The target is a putative acetyltransferase from Lactobacillales: MILTIETLSVQPNQALQTYLSNVDRLEGGFSNPADKSDLLNEHAFIAWLQRMDNHAHGIDLPAGFVNQTLYFFKNDDRYVGIGKLRHRLTPALYVDGGHIAYGGVPHELRGHGIGTDMLHLLLIEAQQLGIQTPRATTTLNNFASQHILQANGFTQVGKNKKHLIFELQKKQQ

The starting binder is a nanobody, numbered sequentially along its chain: QVQLQESGGGLVQAGGSLRLSCAASGNSISNLAMGWYRQAPGKEREFVAAILRTGSTYYADSVKGRFTISRDNAKNTVYLQMNSLKPEDTAVYYCASISLVYWGQGTQVTVSS

In silico complex, binder last:
Amino acid sequence: MILTIETLSVQPNQALQTYLSNVDRLEGGFSNPADKSDLLNEHAFIAWLQRMDNHAHGIDLPAGFVNQTLYFFKNDDRYVGIGKLRHRLTPALYVDGGHIAYGGVPHELRGHGIGTDMLHLLLIEAQQLGIQTPRATTTLNNFASQHILQANGFTQVGKNKKHLIFELQKKQQ
Amino acid sequence: QVQLQESGGGLVQAGGSLRLSCAASGNSISNLAMGWYRQAPGKEREFVAAILRTGSTYYADSVKGRFTISRDNAKNTVYLQMNSLKPEDTAVYYCASISLVYWGQGTQVTVSS
Repeated sequence: MILTIETLSVQPNQALQTYLSNVDRLEGGFSNPADKSDLLNEHAFIAWLQRMDNHAHGIDLPAGFVNQTLYFFKNDDRYVGIGKLRHRLTPALYVDGGHIAYGGVPHELRGHGIGTDMLHLLLIEAQQLGIQTPRATTTLNNFASQHILQANGFTQVGKNKKHLIFELQKKQQ
Repeated sequence: QVQLQESGGGLVQAGGSLRLSCAASGNSISNLAMGWYRQAPGKEREFVAAILRTGSTYYADSVKGRFTISRDNAKNTVYLQMNSLKPEDTAVYYCASISLVYWGQGTQVTVSS
């Protein structure tokens, strides 16, 4: 299954709007960045897209937020995943959030390597943003995500009440 | 475990071409996402190109249209074709898996004006 990665474009996109309306039911541990009101109609959705574009550029960030970019994953014309990269970490985000989050894979497509492919694409994006040792978090009971991270060079570096924290380790030459 | 060895670097005039090879041994790399990175003197290592297990390719903006990554799984090898080379492409080039679990020792590319 071939994935394409895209960042948002501030324009009408019914397919993306429909996908986001369902993402809360598709994957645990990944918070839907769009509220119910953001998805109410096309005008609300375009306003939400503009806010997400603003956040990628550091404009009008809520308290505790840093610059962050949303990525959407497609197979052909179908949205099959969502990812987020925070461009830097505050002390709070260092221990509970990290750089990388991803999920939203439809149940019927699980077990096809989509999670691994999304992680690889997000690692490419992280490198382009200058992130050398990215951190990722996953819930304590998401064993599939934990295995994917470990198989791809991440090592657990922390744990809190809700999450395990992983960091990509740089191999010595 | 996988060992990676780059070759094909050298000195080339601006506008010229080089083809880098990354031969893998130990195990197959056919299921790995592979990439090329480069590091110029006094700079941080930067992403150049990637190829996923599916054959999908990705490039840094600075090399799009000039560089082509490819793979030959039968030879367990990844390639970087570099065309229209510029002095700013001068660097040590490294082959690696995208997760950086495996990476090579590097090959020097020097582009003269």

The site centres on a target helix, where nonpolar L121, L123 and I124 lie among D117, H120, E125, Q127 and Q128. The target's N-terminus, N152 and K171 border it. Every effect on binding described here comes from a computed assessment of modelled structures, with nothing measured by experiment. Each step mutates the baseline, meaning the best design so far.

Step 1 is T to S at position 54 in CDR2, where threonine rests against target I2. Should the binder carry this mutation, its affinity is predicted to hold steady, and the baseline stays. Serine only grazes target M1, I2 and D117, which suggests that the lost methyl group adds little.

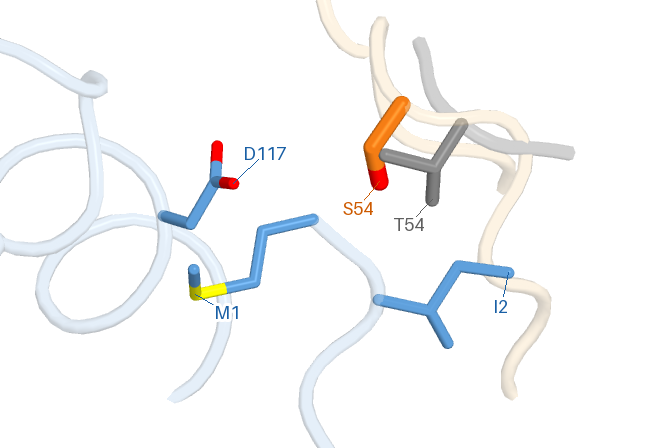
T to S at position 54, with the old side chain gray, the new one orange and target M1, I2 and D117 blue. These views use one predicted model apiece and draw its polar contacts as dashes; the text goes by what most predictions agree on, which may be fewer bonds.

Step 2 is R to H at position 53 in CDR2, where arginine forms a salt bridge with target D117. After this mutation, the binder is expected to hold on far more loosely than the baseline, so R53 stays. No reliable pose emerges. Histidine is shorter and mostly uncharged, so it probably complements the aspartate poorly.

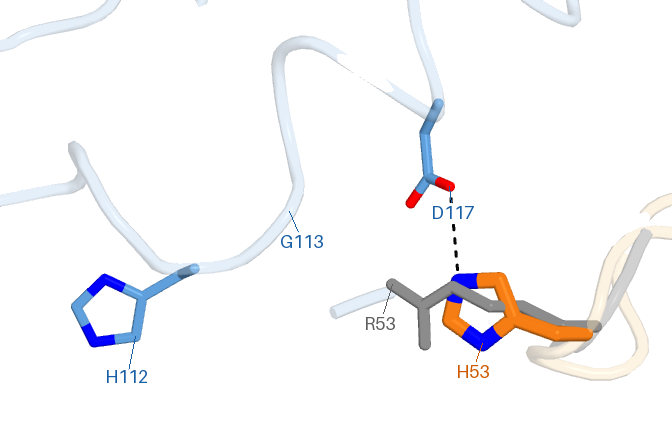
R to H at position 53, with target H112, G113 and D117.

Step 3 pairs T to K at position 54 with S to F at position 56. In the baseline, T54 leans on target I2 and its CDR2 neighbour S56 just brushes it. The variant shows far poorer predicted binding and is dropped. It cannot be placed with confidence. Crowding near the target's N-terminus is plausible, but either larger residue could be responsible.

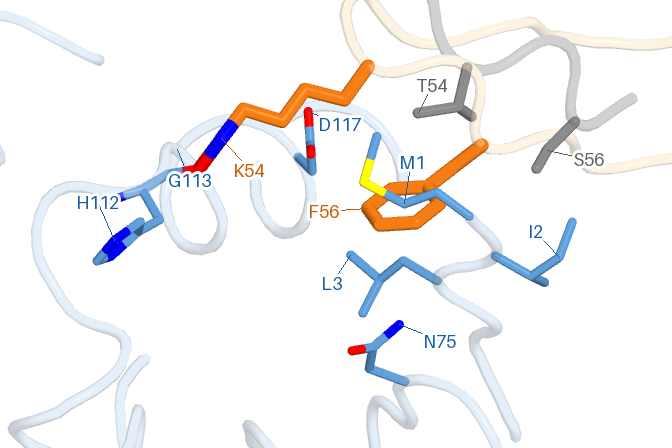
T to K at position 54 and S to F at position 56, with target M1, I2, L3 and D117.

Step 4 combines R to K at position 53 with T to S at position 54, replacing the partners of target D117 and I2, respectively. The computed effect on binding is about neutral, and neither mutation is kept. Lysine finds no stable contact and the pose shifts. Binder L52 gains packing with target D117, and binder Y58 trades its contact with target I124 for a hydrogen bond to the target's L3 backbone. Positive charge at 53 may be enough without a fixed salt bridge, or the new contacts may compensate.

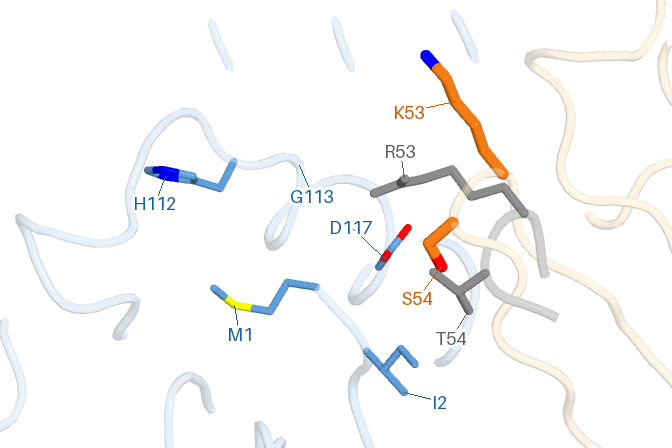
R to K at position 53 and T to S at position 54, with target M1, I2 and D117.

Step 5 makes L to E at position 100 and V to D at position 101 in CDR3. Both original residues skim target K171, and V101 also skims target N152 and G153. Against the target, the pair makes for a far worse binder in the prediction and is discarded. There is no dependable pose. Despite the nearby lysine, two carboxylates may cost too much to draw out of water.

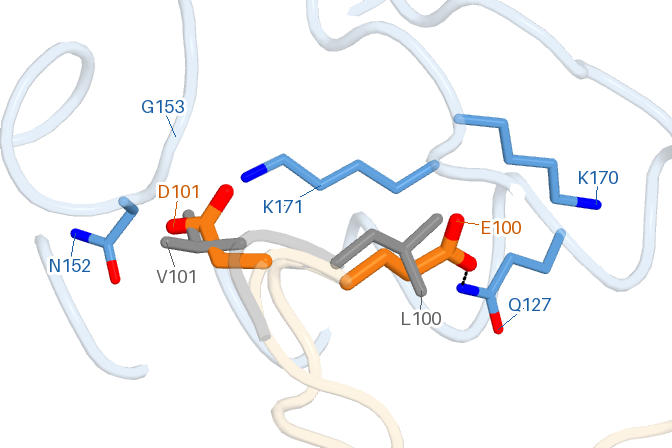
L to E at position 100 and V to D at position 101, with target Q127, N152 and K171.

Step 6 is R to E at position 53, the residue bridging to target D117. In silico, affinity falls far below that of the baseline, which stands. No convincing pose is found. Repulsion from the aspartate is a likely cause, and together with the histidine and lysine results this points to a preference for positive charge.

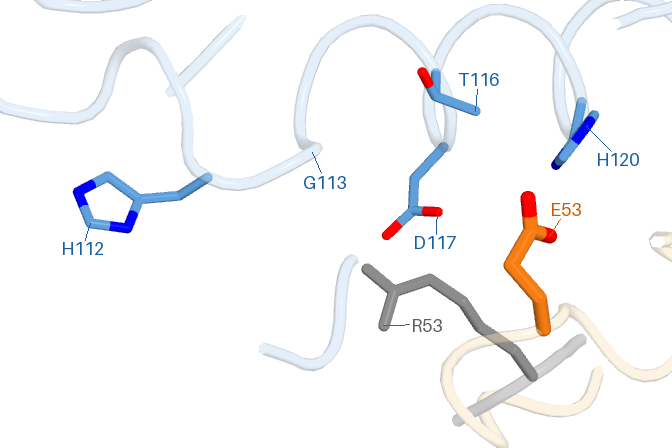
R to E at position 53, with target T116, D117 and H120.

Step 7 is S to M at position 99 in CDR3, where serine sits against target N152. Should the binder carry methionine here, its affinity is expected to fall, so serine remains. The pose is uncertain, but a long nonpolar chain may be a poor partner for the asparagine's polar amide.

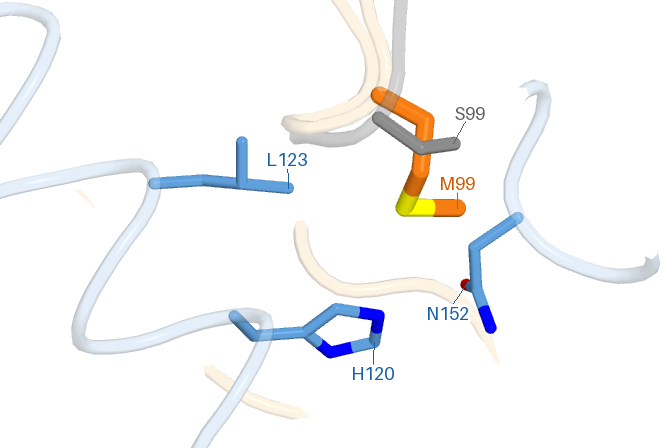
S to M at position 99, with target H120, L123 and N152.

Step 8 is A to N at position 33 in CDR1, where alanine lies against target H120. After this mutation, the modelled hold on the target is far looser than the baseline's, and A33 stays. No trustworthy pose results. The space beside the histidine ring may be too tight for a larger, polar side chain.

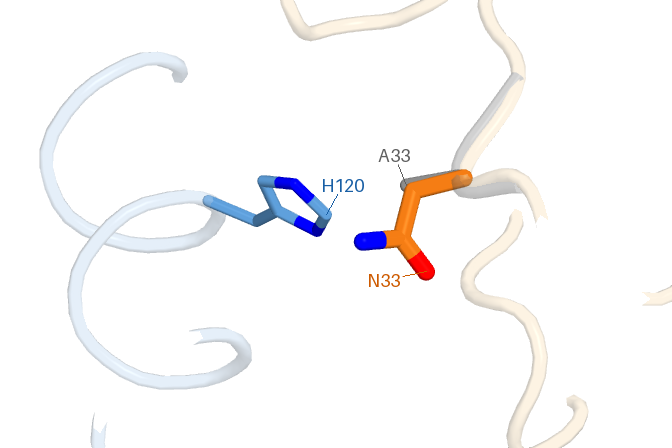
A to N at position 33, overlaid on the earlier pose, with target H120.

Step 9 joins R to K at position 53 with I to V at position 98 in CDR3. The arginine pairs with target D117, and the isoleucine nestles against target L123 and I124. The variant shows poorer computed binding and is set aside. Lysine again lacks a steady partner, while valine keeps both nonpolar contacts and its backbone hydrogen bonds to target Q127. These contacts do not clearly explain the loss. Since lysine is tolerated in step 4, looser packing by the smaller valine is a possible cause, though it is not tested alone.

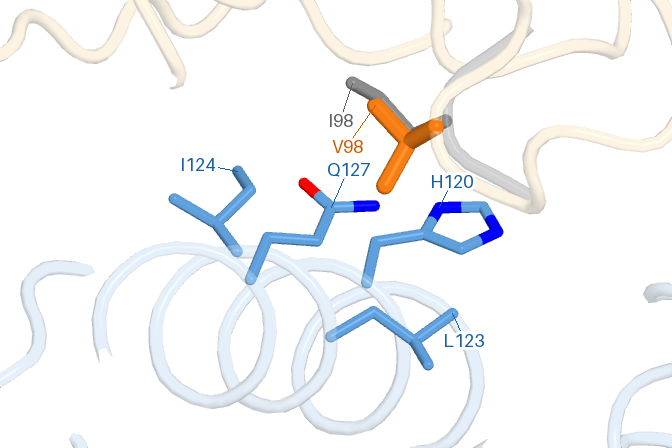
I to V at position 98, with target L123, I124 and Q127.

Step 10 makes S to M at position 56 and Y to K at position 58 in CDR2. The serine lightly touches target I2, and the tyrosine covers target L121 and I124. The predicted effect on binding is favorable, and this variant becomes the baseline. Methionine now meets target L121, while lysine lies along target I124 and forms a salt bridge with target E125. Lysine's hydrocarbon stem and charged tip seem suited to this nonpolar patch with an acidic rim, but either mutation could supply the gain.

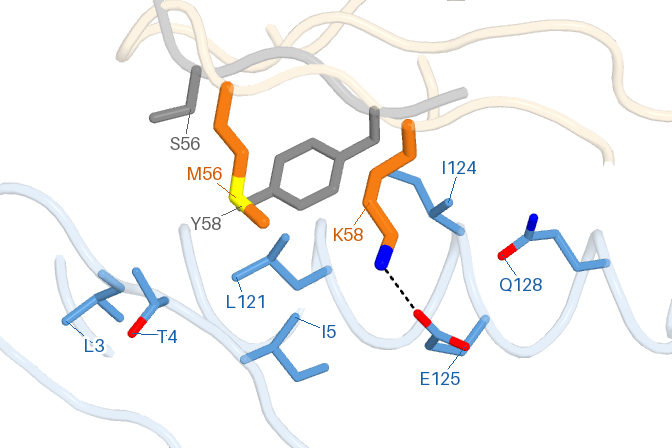
S to M at position 56 and Y to K at position 58, with target L121, I124 and E125.

Step 11 pairs L to R at position 52 in CDR2 with S to G at position 99. The leucine contacts target L121 and the serine contacts target N152. Against the target, these mutations are predicted to make a far worse binder, and neither is kept. The pose is unresolved. Burying a charge against leucine could be costly, as could a more flexible CDR3.

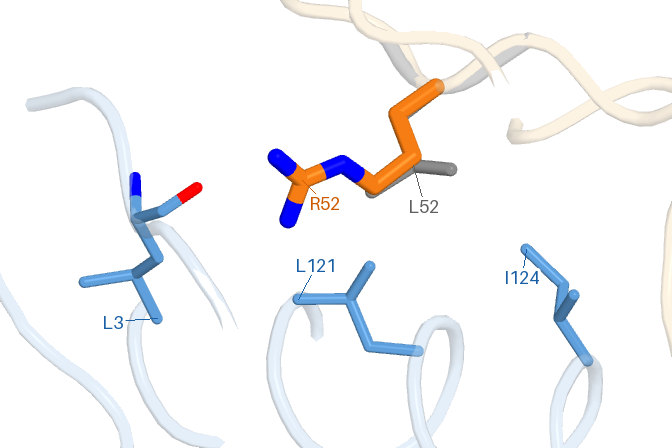
L to R at position 52, overlaid on the earlier pose, with target L3, L121 and I124.

Step 12 combines T to S at position 54 with M to S at position 56, whose original side chains rest on target I2 and L121, respectively. After both mutations, the binder is predicted to hold on more tightly than the baseline and replaces it. S54 hydrogen bonds to target D117, and S56 to the backbone of target L3. Binder K58 adds packing with target I5 and L121, while binder R53 loses its salt bridge. Two small hydroxyl side chains may let CDR2 settle more snugly. The mutation at 54 is neutral in step 1, so any benefit from it probably depends on its neighbours.

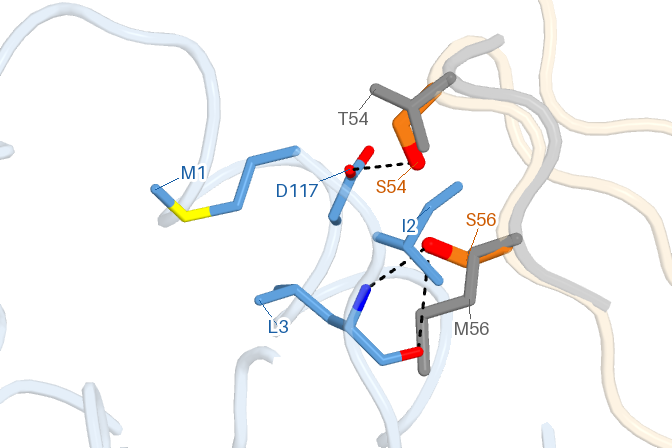
T to S at position 54 and M to S at position 56, with the earlier binder overlaid on the variant's pose beside target L3 and D117.

Step 13 is I to G at position 98, where isoleucine presses on target I124 and bonds through its backbone to target Q127. In silico, affinity declines steeply relative to the baseline, so I98 stays. No reliable placement emerges. Glycine probably leaves a nonpolar gap and loosens the loop.

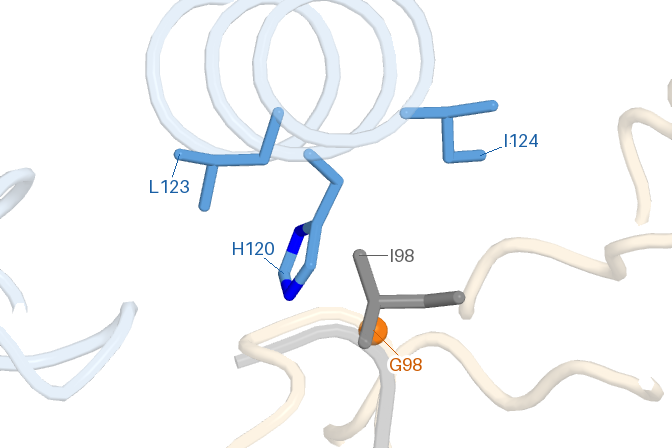
I to G at position 98, with target H120, L123 and I124.

Step 14 makes S to Q at position 99 and L to M at position 100. The serine now only brushes target N152 and L168, and the leucine brushes target Q127 and K171. Should the binder carry both, its computed affinity stays about level, leaving the baseline unchanged. Glutamine hydrogen bonds to target H120 and N152, and methionine settles against target Q127. The cost of ordering two flexible side chains may offset these contacts.

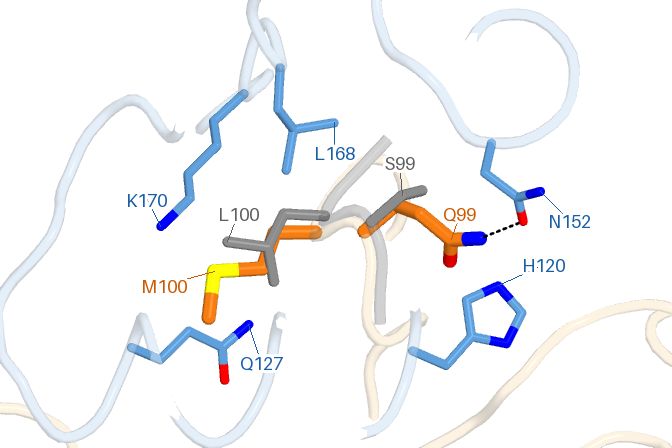
S to Q at position 99 and L to M at position 100, with target H120, Q127 and N152.

Step 15 is S to T at position 99, again replacing light contacts with target N152 and L168. After this mutation, the binder is expected to grip more tightly than the baseline, and T99 is carried forward. Threonine fits against target N152. Its extra methyl group likely improves packing while it retains a hydroxyl, which methionine lacks.

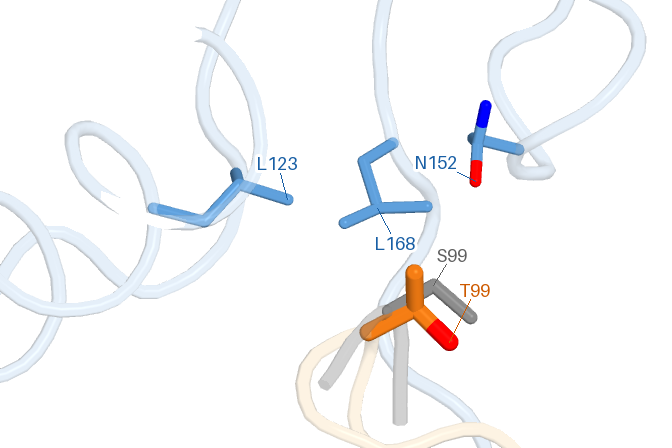
S to T at position 99, with target L123, N152 and L168.

Step 16 pairs K to Y at position 58 with I to L at position 98. The lysine touches target I5, L121 and I124 and bridges to target E125, while the isoleucine contacts target I124 and, through its backbone, target Q127. The variant shows far poorer predicted binding and is dropped. It has no dependable pose, so the lost salt bridge and leucine's different branching both remain possible causes.

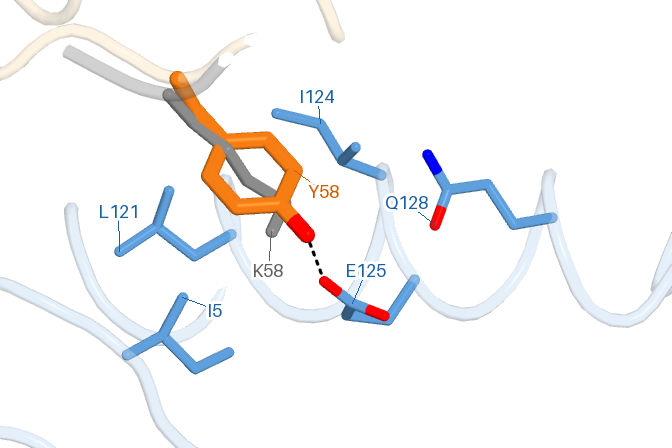
K to Y at position 58, with target I5, L121, I124 and E125.

The best design overall comes from step 15: QVQLQESGGGLVQAGGSLRLSCAASGNSISNLAMGWYRQAPGKEREFVAAILRSGSTKYADSVKGRFTISRDNAKNTVYLQMNSLKPEDTAVYYCASITLVYWGQGTQVTVSS

It carries T to S at position 54, Y to K at position 58 and S to T at position 99, with position 56 back at serine. Its predicted binding is far better than the starting design's, and its interface is modelled with confidence.

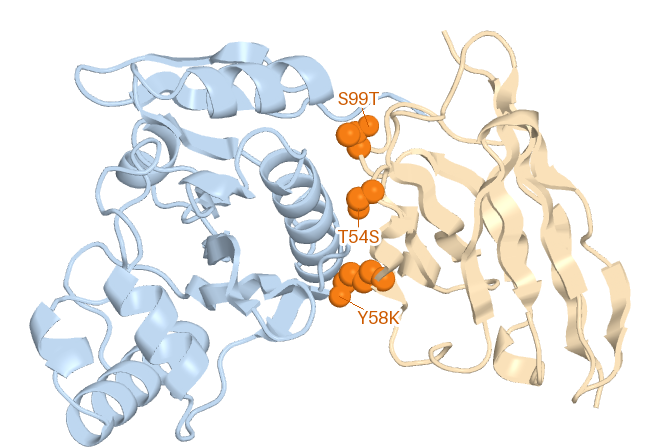
The final complex, with the target pale blue, the binder pale orange and side chains that differ from the start as orange spheres.

The predictions favor a binder that covers the target helix with nonpolar groups: small A33 against target H120, L52 against target L121, and I98 against target I124. Framework Y37 and F47 support these at target Q127 and I124. Around that core, they favor a long, positive side chain at 58 for target E125, serines at 54 and 56 for target D117 and the L3 backbone, and compact, polar threonine at 99 for target N152. Position 53 does best with a positive charge, even though its salt bridge does not persist.

The predictions argue against histidine or glutamate at 53, asparagine at 33, glycine at 98 and methionine at 99. Bulky residues at both 54 and 56, acids at both 100 and 101, and arginine at 52 with glycine at 99 also fare badly, although the evidence applies only to each pair.